# Substitutions in a nanobody directed at a RiboL-PSP-HEPN protein

The target is a RiboL-PSP-HEPN domain-containing protein from Acidihalobacter aeolianus, possibly just one domain of it. The site comprises helical surfaces and adjoining loops, with both charged and nonpolar side chains. The binder is a 114-residue nanobody, numbered sequentially rather than by an antibody scheme.

Target sequence: MAVQGADQLKTFLSGWAALEILIAKAFKRYEQEFLSPFTQIGQESMRERFLARIKDVMKDKYRLSDKFVAVSAVLFRDASREDFQRDYQTFRDLKERRDSISHGDPFEENSLPIQQVDALLRKYCLAYIATQST

Starting nanobody: QVQLVESGGGLVQAGGSLRLSCAASGSIFSNSVTGWYRQAPGKQRELVAAITGSSYTYYADSVKGRFTLSRDNAKNTVYLQMNSLKPEDTAVYYCNVQDPAHYWGQGTQVTVSS

Co-folded model of the target and the binder:
């Protein structure tokens, strides 16, 4: 379904914002899974201090693209490298287009990748919801 | 291009069972969200069940406990086991793959008589 008129930019930016929020929320929820090997280390008091230090060191080190990789690894654990690279390339291209618009670069509304952002968002949203239902 | 072929539909009495299959023309399920949608006469198409590439599953409330979705990656096939069927389950059932574009099968009719 094509979007008509002056709303194409709003549709693209809203789709990207939703995808960005979804990836950030999914990453935050799965963060404990990334740390779970460490929850079995040593005595409880030492374990808590160690986990707090790991979280502190890592909290501002993840770029959005790294969060996308981590979330994809959880949602699509068995994906081939090639299949994952297609989704990752799509995500990067969408982000680059959004950044270009934010920098004021010229663009044409008919070239905005609305279908691509919508498709990626819907795929990841449904996959995320499925993890919530178990 | 991905081709999806559904099978296993038919006529069954209420309380009976059917097993739907969706065979894909290639190995696509591990990086996709695959599922079944259904459309009853006069109604909109609705999501019934979905499975992710990591085997997380979703079921609509109307089918929880009666339907089971499974995947066989070696056969490139997704199955929907439908038990305790009710007349309201009567619909055309469509296989769908999101990767991330939507691919649809042609549909298979399920008719549950009272």
């Amino acid at each position: 379904m094509a979007v008509q008129g002056a709303d194409q930019l709003k549709t693209f930016l809203s789709g990207w914002a939703a995808l960005e929020i979804l990836i950030a929320k999914a990453f935050k929820r799965y963060e404990q899974e990334f740390l779970s090997p460490f929850t079995q280390i040593g005595q409880e008091s030492m374990r808590e201090r160690f986990l707090a230090r790991i979280k502190d060191v890592m909290k501002d080190k993840y770029r959005l693209s790294d969060k996308f990789v981590a979330v994809s690894a959880v949602l699509f654990r068995d994906a081939s490298r090639e299949d994952f690279q297609r989704d990752y390339q799509t995500f990067r291209d969408l982000k680059e287009r959004r950044d270009s618009i934010s920098h004021g670069d010229p663009f044409e509304e008919n070239s905005l990748p609305i279908q691509q952002v919508d498709a990626l968002l819907r795929k990841y949203c449904l996959a995320y919801i499925a993890t919530q239902s178990t | 291009q991905v081709q999806l072929v559904e099978s296993g539909g038919g006529l069954v009495q209420a309380g009976g069972s059917l097993r739907l299959s969706c065979a894909a023309s290639g190995s696509i399920f591990s990086n996709s969200v695959t599922g079944w949608y259904r459309q009853a006469p006069g109604k909109q198409r609705e999501l019934v069940a979905a499975i992710t590439g990591s085997s997380y599953t979703y079921y609509a409330d109307s089918v929880k406990g009666r339907f089971t979705l499974s995947r066989d990656n070696a056969k490139n096939t997704v199955y929907l086991q439908m038990n305790s069927l009710k007349p309201e389950d009567t619909a055309v059932y469509y296989c769908n793959v999101q990767d991330p574009a939507h691919y649809w099968g042609q549909g298979t009719q399920v008719t549950v008589s009272s």

All structures and outcomes here are computed predictions, untested by experiment. Each mutant is built on, and compared with, the current lead, initially the starting nanobody. Substitutions always refer to the binder.

## p.Ser30Thr + p.Tyr58Arg

As modelled, p.Ser30Thr + p.Tyr58Arg is a loss for binding. In the current lead, Ser30 of CDR1 rests against target Asp78, and Tyr58 of CDR2 against target Ile129 and Ala130. The mutant has no reliable docked structure. Arginine may suit that nonpolar patch poorly, but the two effects cannot be separated.

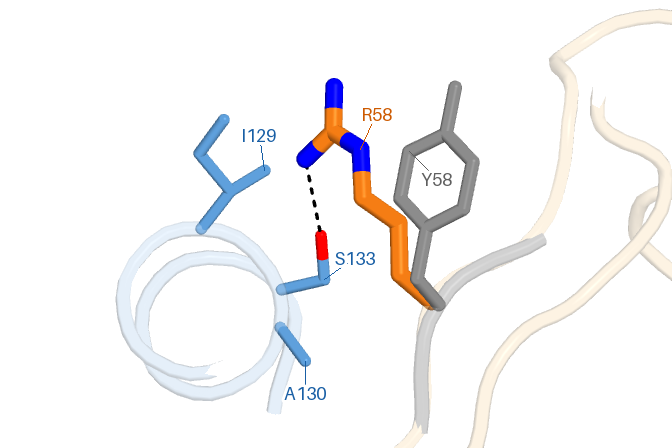
The p.Tyr58Arg substitution near target Ile129, Ala130 and Ser133, with the old side chain gray, the new one orange and target residues blue. These views use one predicted model apiece and draw its polar contacts as dashes; the description keeps to bonds found in a majority of the models.

## p.Asn31Val

The p.Asn31Val substitution seems, in the prediction, to hurt binding severely. In CDR1, Asn31 hydrogen-bonds to target Asp87 and the backbone of Asp83, while its own backbone bonds to target Lys123. Valine's side chain cannot form hydrogen bonds, which may explain why no dependable complex emerges.

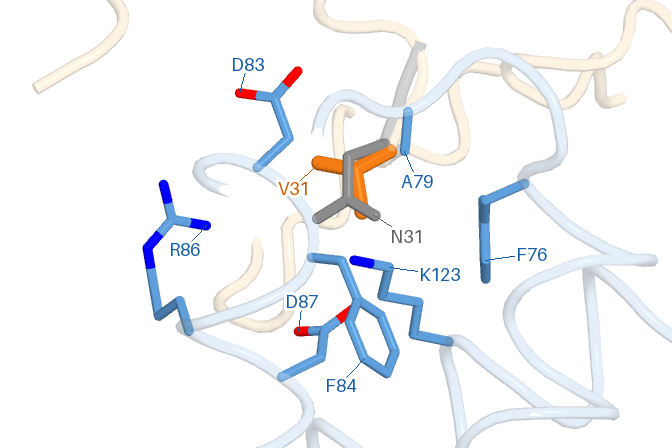
The p.Asn31Val substitution near target Asp83, Asp87 and Lys123.

## p.Tyr58Lys

The p.Tyr58Lys mutant's predicted affinity falls sharply, and its placement is uncertain. A flexible, charged chain is probably a poor replacement for the ring covering target Ile129 and Ala130.

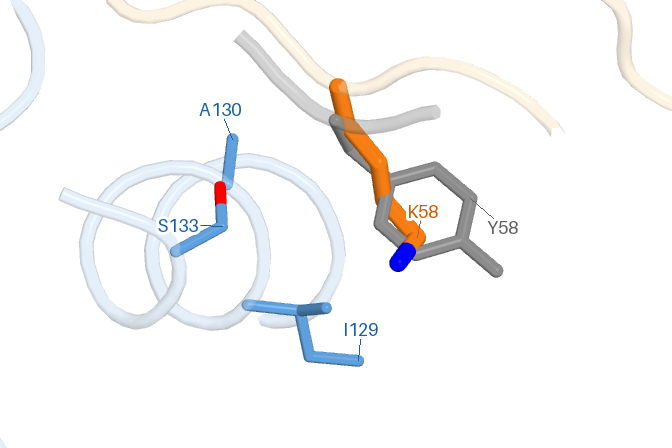
The p.Tyr58Lys substitution near target Ile129, Ala130 and Ser133.

## p.Ser54Ala

By calculation, p.Ser54Ala makes little difference to binding. Ser54, in CDR2, hydrogen-bonds to the target backbone from Val74 to Arg77. Alanine instead lies against Arg77 and bonds to it through its own backbone, suggesting that the hydroxyl is dispensable. The current lead keeps serine.

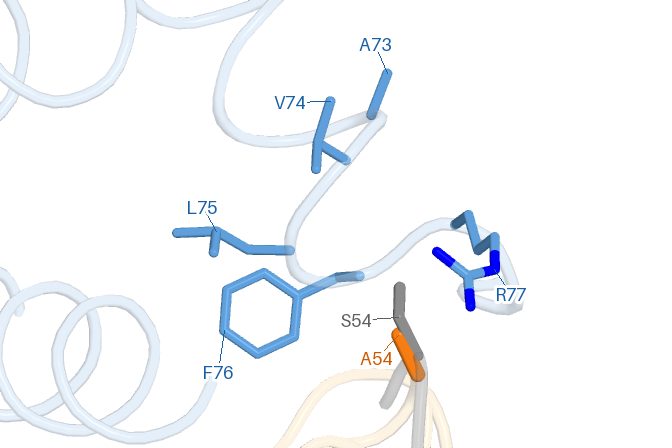
The p.Ser54Ala substitution beside target Val74, Leu75, Phe76 and Arg77.

## p.Asn31Pro + p.Val33Ile

Modelling suggests that p.Asn31Pro + p.Val33Ile badly hurts binding. No trustworthy arrangement is found. Proline removes the amide of Asn31 and constrains CDR1, while isoleucine adds bulk where Val33 fits against target Phe76, Lys123, Leu126 and Ala127. Either could be responsible.

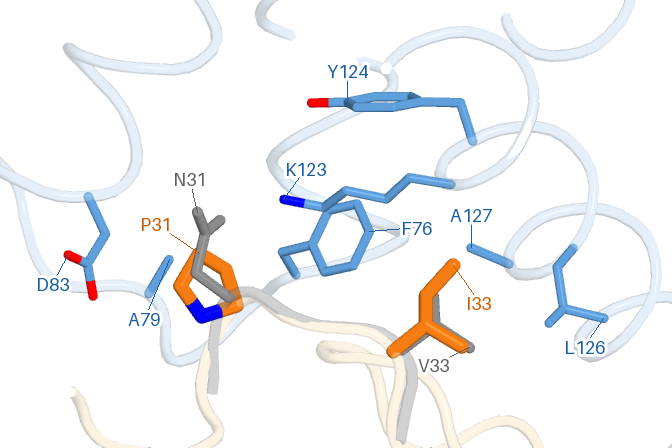
The p.Asn31Pro + p.Val33Ile mutant, superimposed on the current lead's pose, near target Phe76, Asp83, Lys123 and Leu126.

## p.Asp99Ser

The p.Asp99Ser mutant's predicted affinity increases. Asp99, in CDR3, forms salt bridges with target Arg86 and Lys123 but also lies near the like-charged target Asp87. Serine only grazes Asp87 and Lys123, and binder Ser54 gains a backbone hydrogen bond to target Arg77. Relief from repulsion and from the cost of burying a charge may outweigh the lost salt bridges. This mutant becomes the current lead.

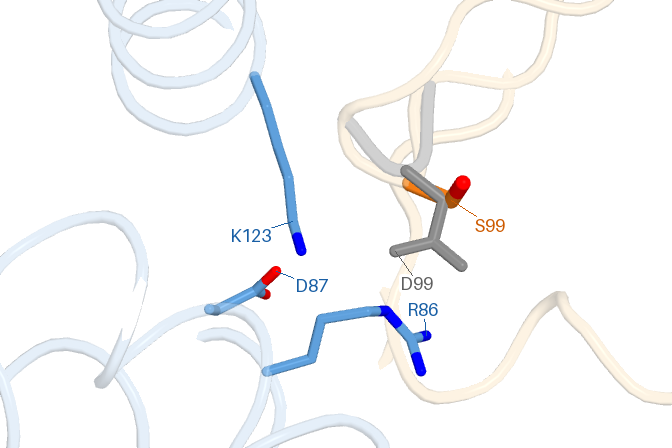
The p.Asp99Ser substitution near target Arg86, Asp87 and Lys123.

## p.Tyr56Asn + p.Pro100Ser

In the model, p.Tyr56Asn + p.Pro100Ser is a setback for binding. Tyr56 of CDR2 covers target Val74, Ala130 and Thr131, whereas asparagine reaches only Thr131, albeit with a hydrogen bond. Pro100 of CDR3 meets target Ala119, Leu120 and Lys123, whereas serine makes no lasting contact. Binder Ala50 and Ser54 also lose interactions. Reduced packing at either substituted position could explain the decline.

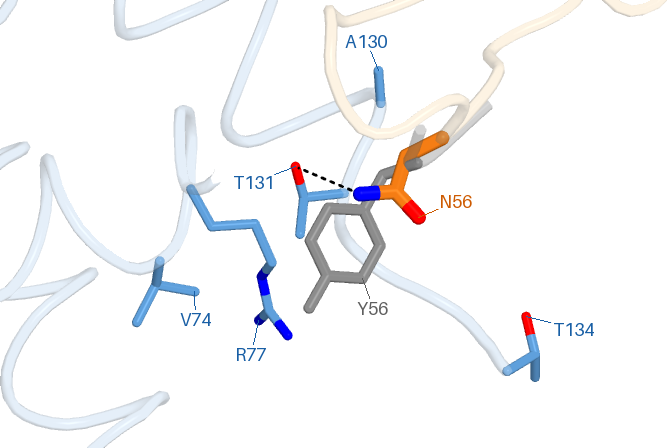
The p.Tyr56Asn substitution near target Val74, Ala130 and Thr131.

## p.Thr57Leu + p.Tyr58His

Computationally, p.Thr57Leu + p.Tyr58His appears to hurt binding greatly. The mutant cannot be placed with confidence. Thr57 only skims the target, so suspicion falls on the smaller, more polar ring at 58, beside target Ile129 and Ala130, although neither substitution is isolated.

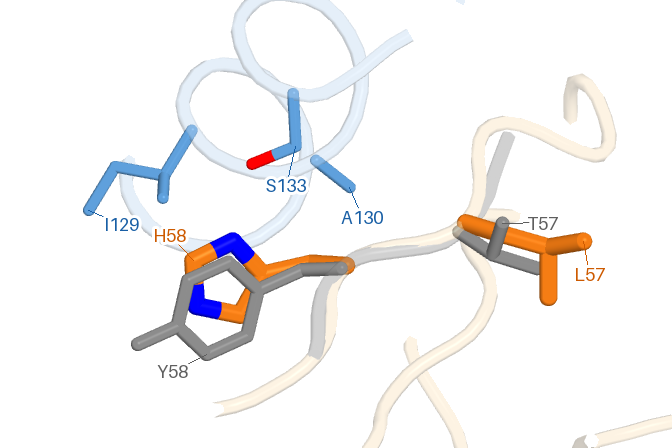
The p.Thr57Leu + p.Tyr58His mutant, superimposed on the current lead's pose, near target Ile129, Ala130 and Ser133.

## p.Pro100Tyr

The p.Pro100Tyr mutant's computed affinity rises. Tyrosine gives up proline's contacts with target Ala119, Leu120 and Lys123 and lies against Arg86, a plausible partner for an aromatic ring. CDR1 also adjusts: Phe29 meets target Asp83, and Ser30 moves from target Asp78 to Ala79 and the Ser80 backbone, while Asn31 and Val33 lose some packing. The benefit may therefore be partly indirect. The substitution is carried forward.

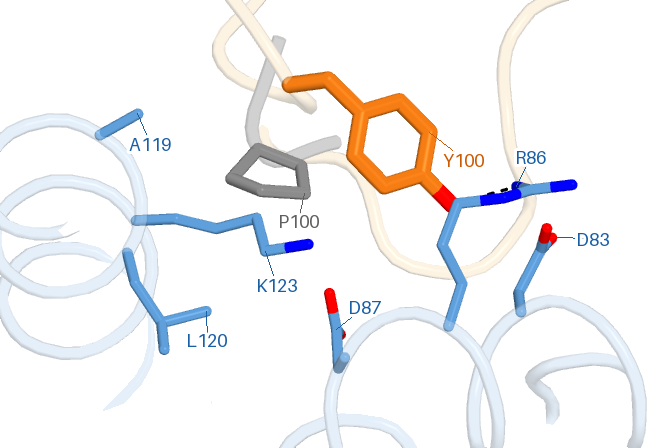
The p.Pro100Tyr substitution near target Arg86, Ala119, Leu120 and Lys123.

## p.Tyr56Leu

As modelled, p.Tyr56Leu is a major loss for binding. Tyrosine now spans target Ala130, Thr131 and Thr134, but leucine touches only Thr131. Asparagine also reached only that residue, suggesting that the ring's breadth matters more than hydrophobicity alone.

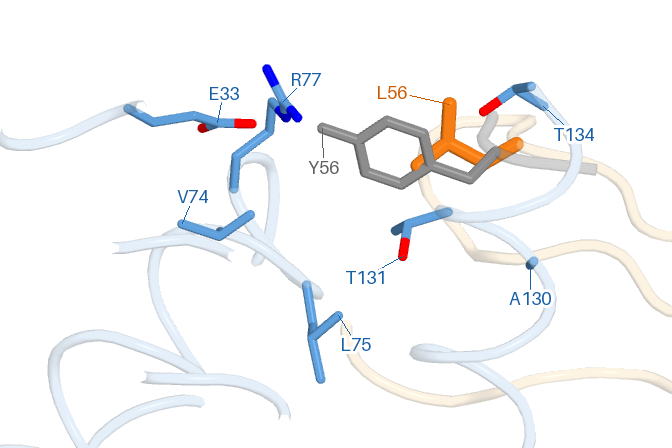
The p.Tyr56Leu substitution near target Ala130, Thr131 and Thr134.

## p.Ser30Thr

On its own, p.Ser30Thr seems to hurt predicted binding badly. Ser30 hydrogen-bonds to target Asp83 and the Ser80 backbone, whereas threonine loses these bonds and rests on Asp78. Binder Phe29 and Asn31 also lose interactions with Asp83, despite some new contacts from Asn31 and Val33. In this background, the extra methyl group apparently shifts CDR1.

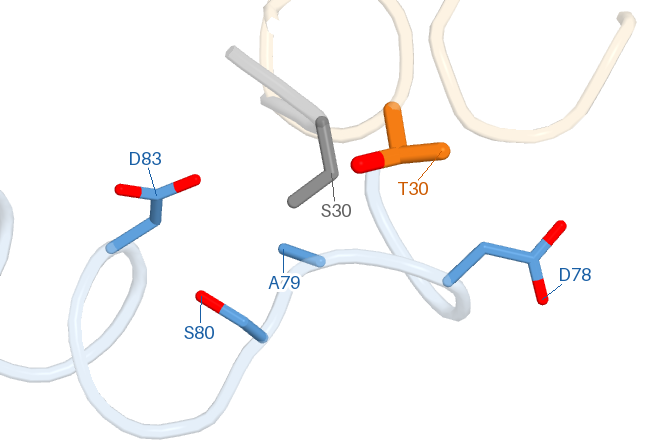
The p.Ser30Thr substitution near target Asp78, Ala79, Ser80 and Asp83.

## p.Phe29Ser + p.Gln98Leu

The p.Phe29Ser + p.Gln98Leu mutant's predicted affinity increases. Serine keeps phenylalanine's contact with target Asp83 but not Arg86. In CDR3, leucine retains glutamine's packing against target Arg122 and Lys123 and adds Leu126, which binder framework residue Leu47 now also touches. New hydrogen bonds link binder Ser30 to target Ser80, and the binder Ser99 backbone to target Lys123. Better nonpolar packing may contribute, but the credit cannot be divided. Both substitutions join the current lead.

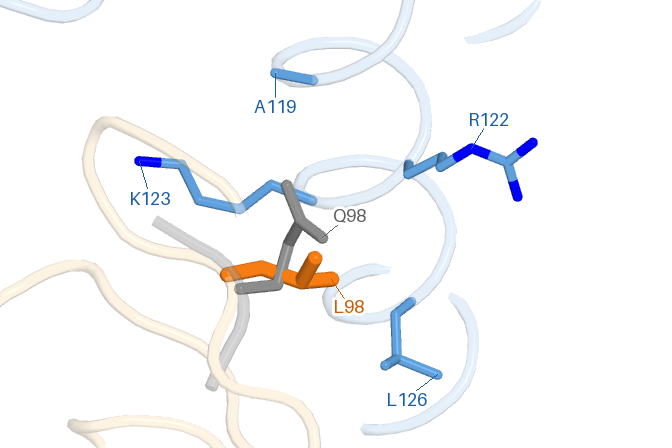
The p.Gln98Leu substitution near target Arg122, Lys123 and Leu126.

## p.Ser30Thr + p.His102Ser

The calculations indicate that p.Ser30Thr + p.His102Ser helps binding. Threonine here preserves serine's packing on target Ala79 and its hydrogen bonds to Ser80 and Asp83. In CDR3, His102 only brushes target Asp118, Ala119 and Arg122, and serine only Ala119. Binder Val33, Tyr58 and Leu98 lose some packing, so the contacts do not explain the gain. Threonine's changed behaviour may reflect its new neighbour Ser29 or the accompanying substitution. Both are retained.

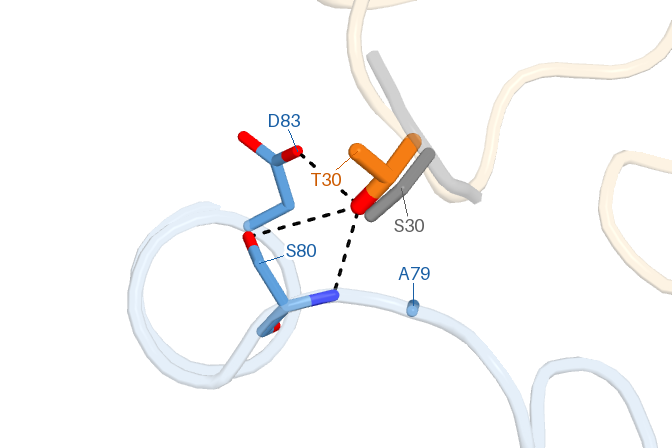
The p.Ser30Thr substitution beside target Ala79, Ser80 and Asp83.

## p.Asn31Thr

With p.Asn31Thr, predicted binding is essentially unchanged. Threonine keeps the hydrogen bonds to target Asp87 and Lys123, though it loses the bond to the Asp83 backbone and some packing. Unlike similarly shaped valine, it has a hydroxyl, suggesting that polarity matters here. The current lead keeps asparagine.

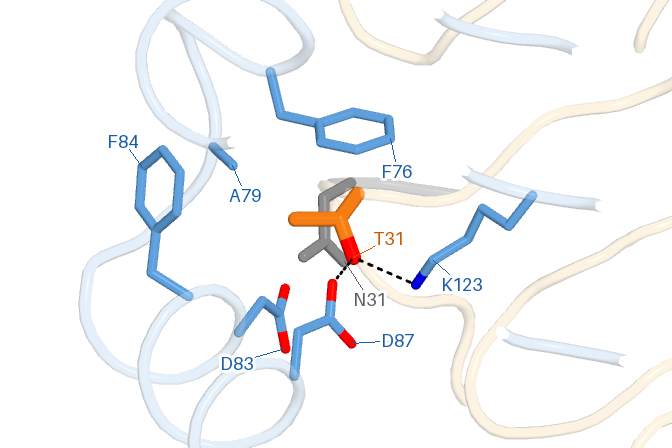
The p.Asn31Thr substitution near target Phe76, Asp83, Asp87 and Lys123.

## p.Ser54Thr + p.Leu98Phe

The p.Ser54Thr + p.Leu98Phe mutant's expected affinity drops steeply. Ser54 now hydrogen-bonds to the backbone of target Asp78, and threonine bonds to its side chain instead. Phenylalanine adds target Leu126 to leucine's contacts with Arg122 and Lys123, but the binder Ser99 backbone loses its bond to Lys123. Crowding at either position is possible, though the contacts scarcely account for so large a decline.

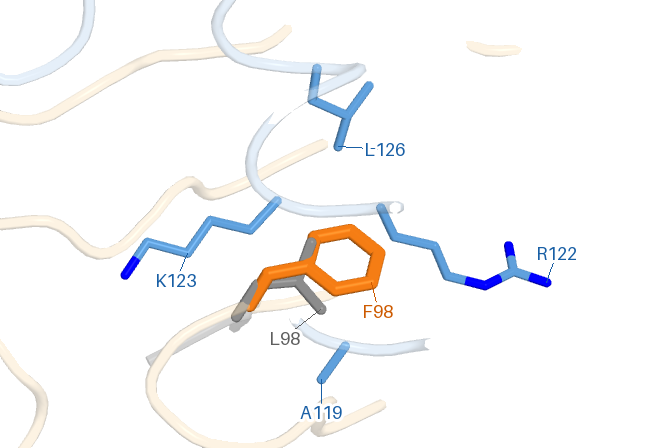
The p.Leu98Phe substitution near target Arg122, Lys123 and Leu126.

## p.Val33Leu

In the model, p.Val33Leu is a heavy loss for binding. Valine sits against target Phe76, Lys123 and Leu126; leucine keeps Leu126 and gains Ala127 but loses the other two. The space probably favors a compact side chain, consistent with the earlier isoleucine-containing mutant.

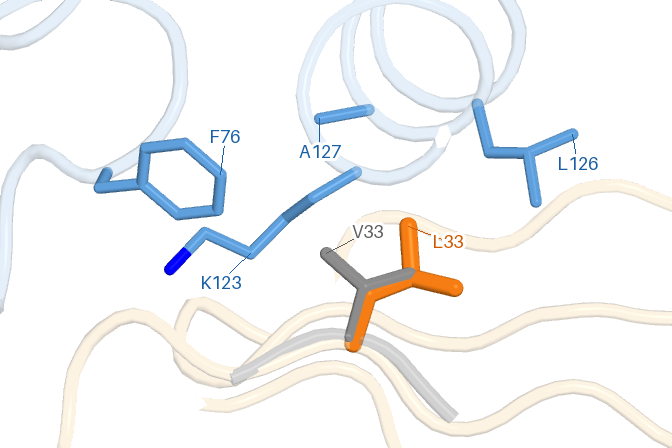
The p.Val33Leu substitution near target Phe76, Lys123, Leu126 and Ala127.

## p.Thr30Phe + p.Ser54Ile

The pair p.Thr30Phe + p.Ser54Ile appears to weaken predicted binding drastically. Phenylalanine forfeits the hydrogen bonds to target Ser80 and Asp83 and finds no stable contact, while binder Ser29 also leaves Asp83. Isoleucine trades serine's bond to the target Asp78 backbone for packing against Arg77 and Asp78. Both put nonpolar bulk beside a polar loop, and either may be at fault.

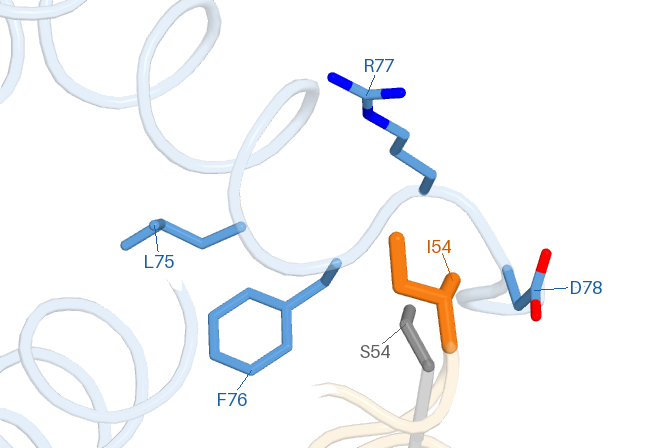
The p.Ser54Ile substitution near target Arg77 and Asp78.

## What the target favors

The best design carries p.Phe29Ser + p.Ser30Thr + p.Gln98Leu + p.Asp99Ser + p.Pro100Tyr + p.His102Ser. It is predicted to bind far better than the starting nanobody, with a confidently modelled interface.

Final nanobody: QVQLVESGGGLVQAGGSLRLSCAASGSISTNSVTGWYRQAPGKQRELVAAITGSSYTYYADSVKGRFTLSRDNAKNTVYLQMNSLKPEDTAVYYCNVLSYASYWGQGTQVTVSS

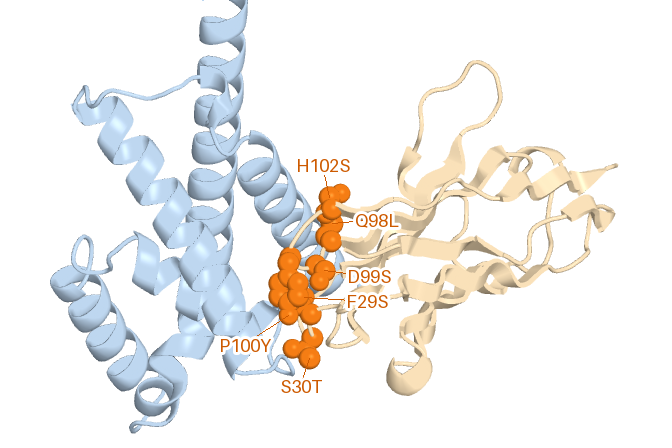
The final complex, with the target pale blue, the binder pale orange and side chains that differ from the start as orange spheres.

The predictions favor small hydrogen-bonding side chains at binder positions 30 and 31, facing target Ser80, Asp83, Asp87 and Lys123. Asparagine or threonine serves at 31, while the choice between serine and threonine at 30 depends on the surrounding sequence. Compact Val33 fits against target Phe76 and Leu126, and tyrosines at 56 and 58 cover target Ile129 to Thr131. In CDR3, the models prefer neutral serine at 99 and tyrosine at 100, against target Arg86. Leu98, beside target Arg122 and Lys123, is supported only as part of a pair.

The same predictions argue against a nonpolar residue at 31, a larger one at 33, a smaller one at 56, a positive charge at 58, and aspartate at 99 despite its salt bridges. Position 54 tolerates serine or alanine; added bulk there, or phenylalanine at 30 or 98, is suspect, though seen only in double mutants.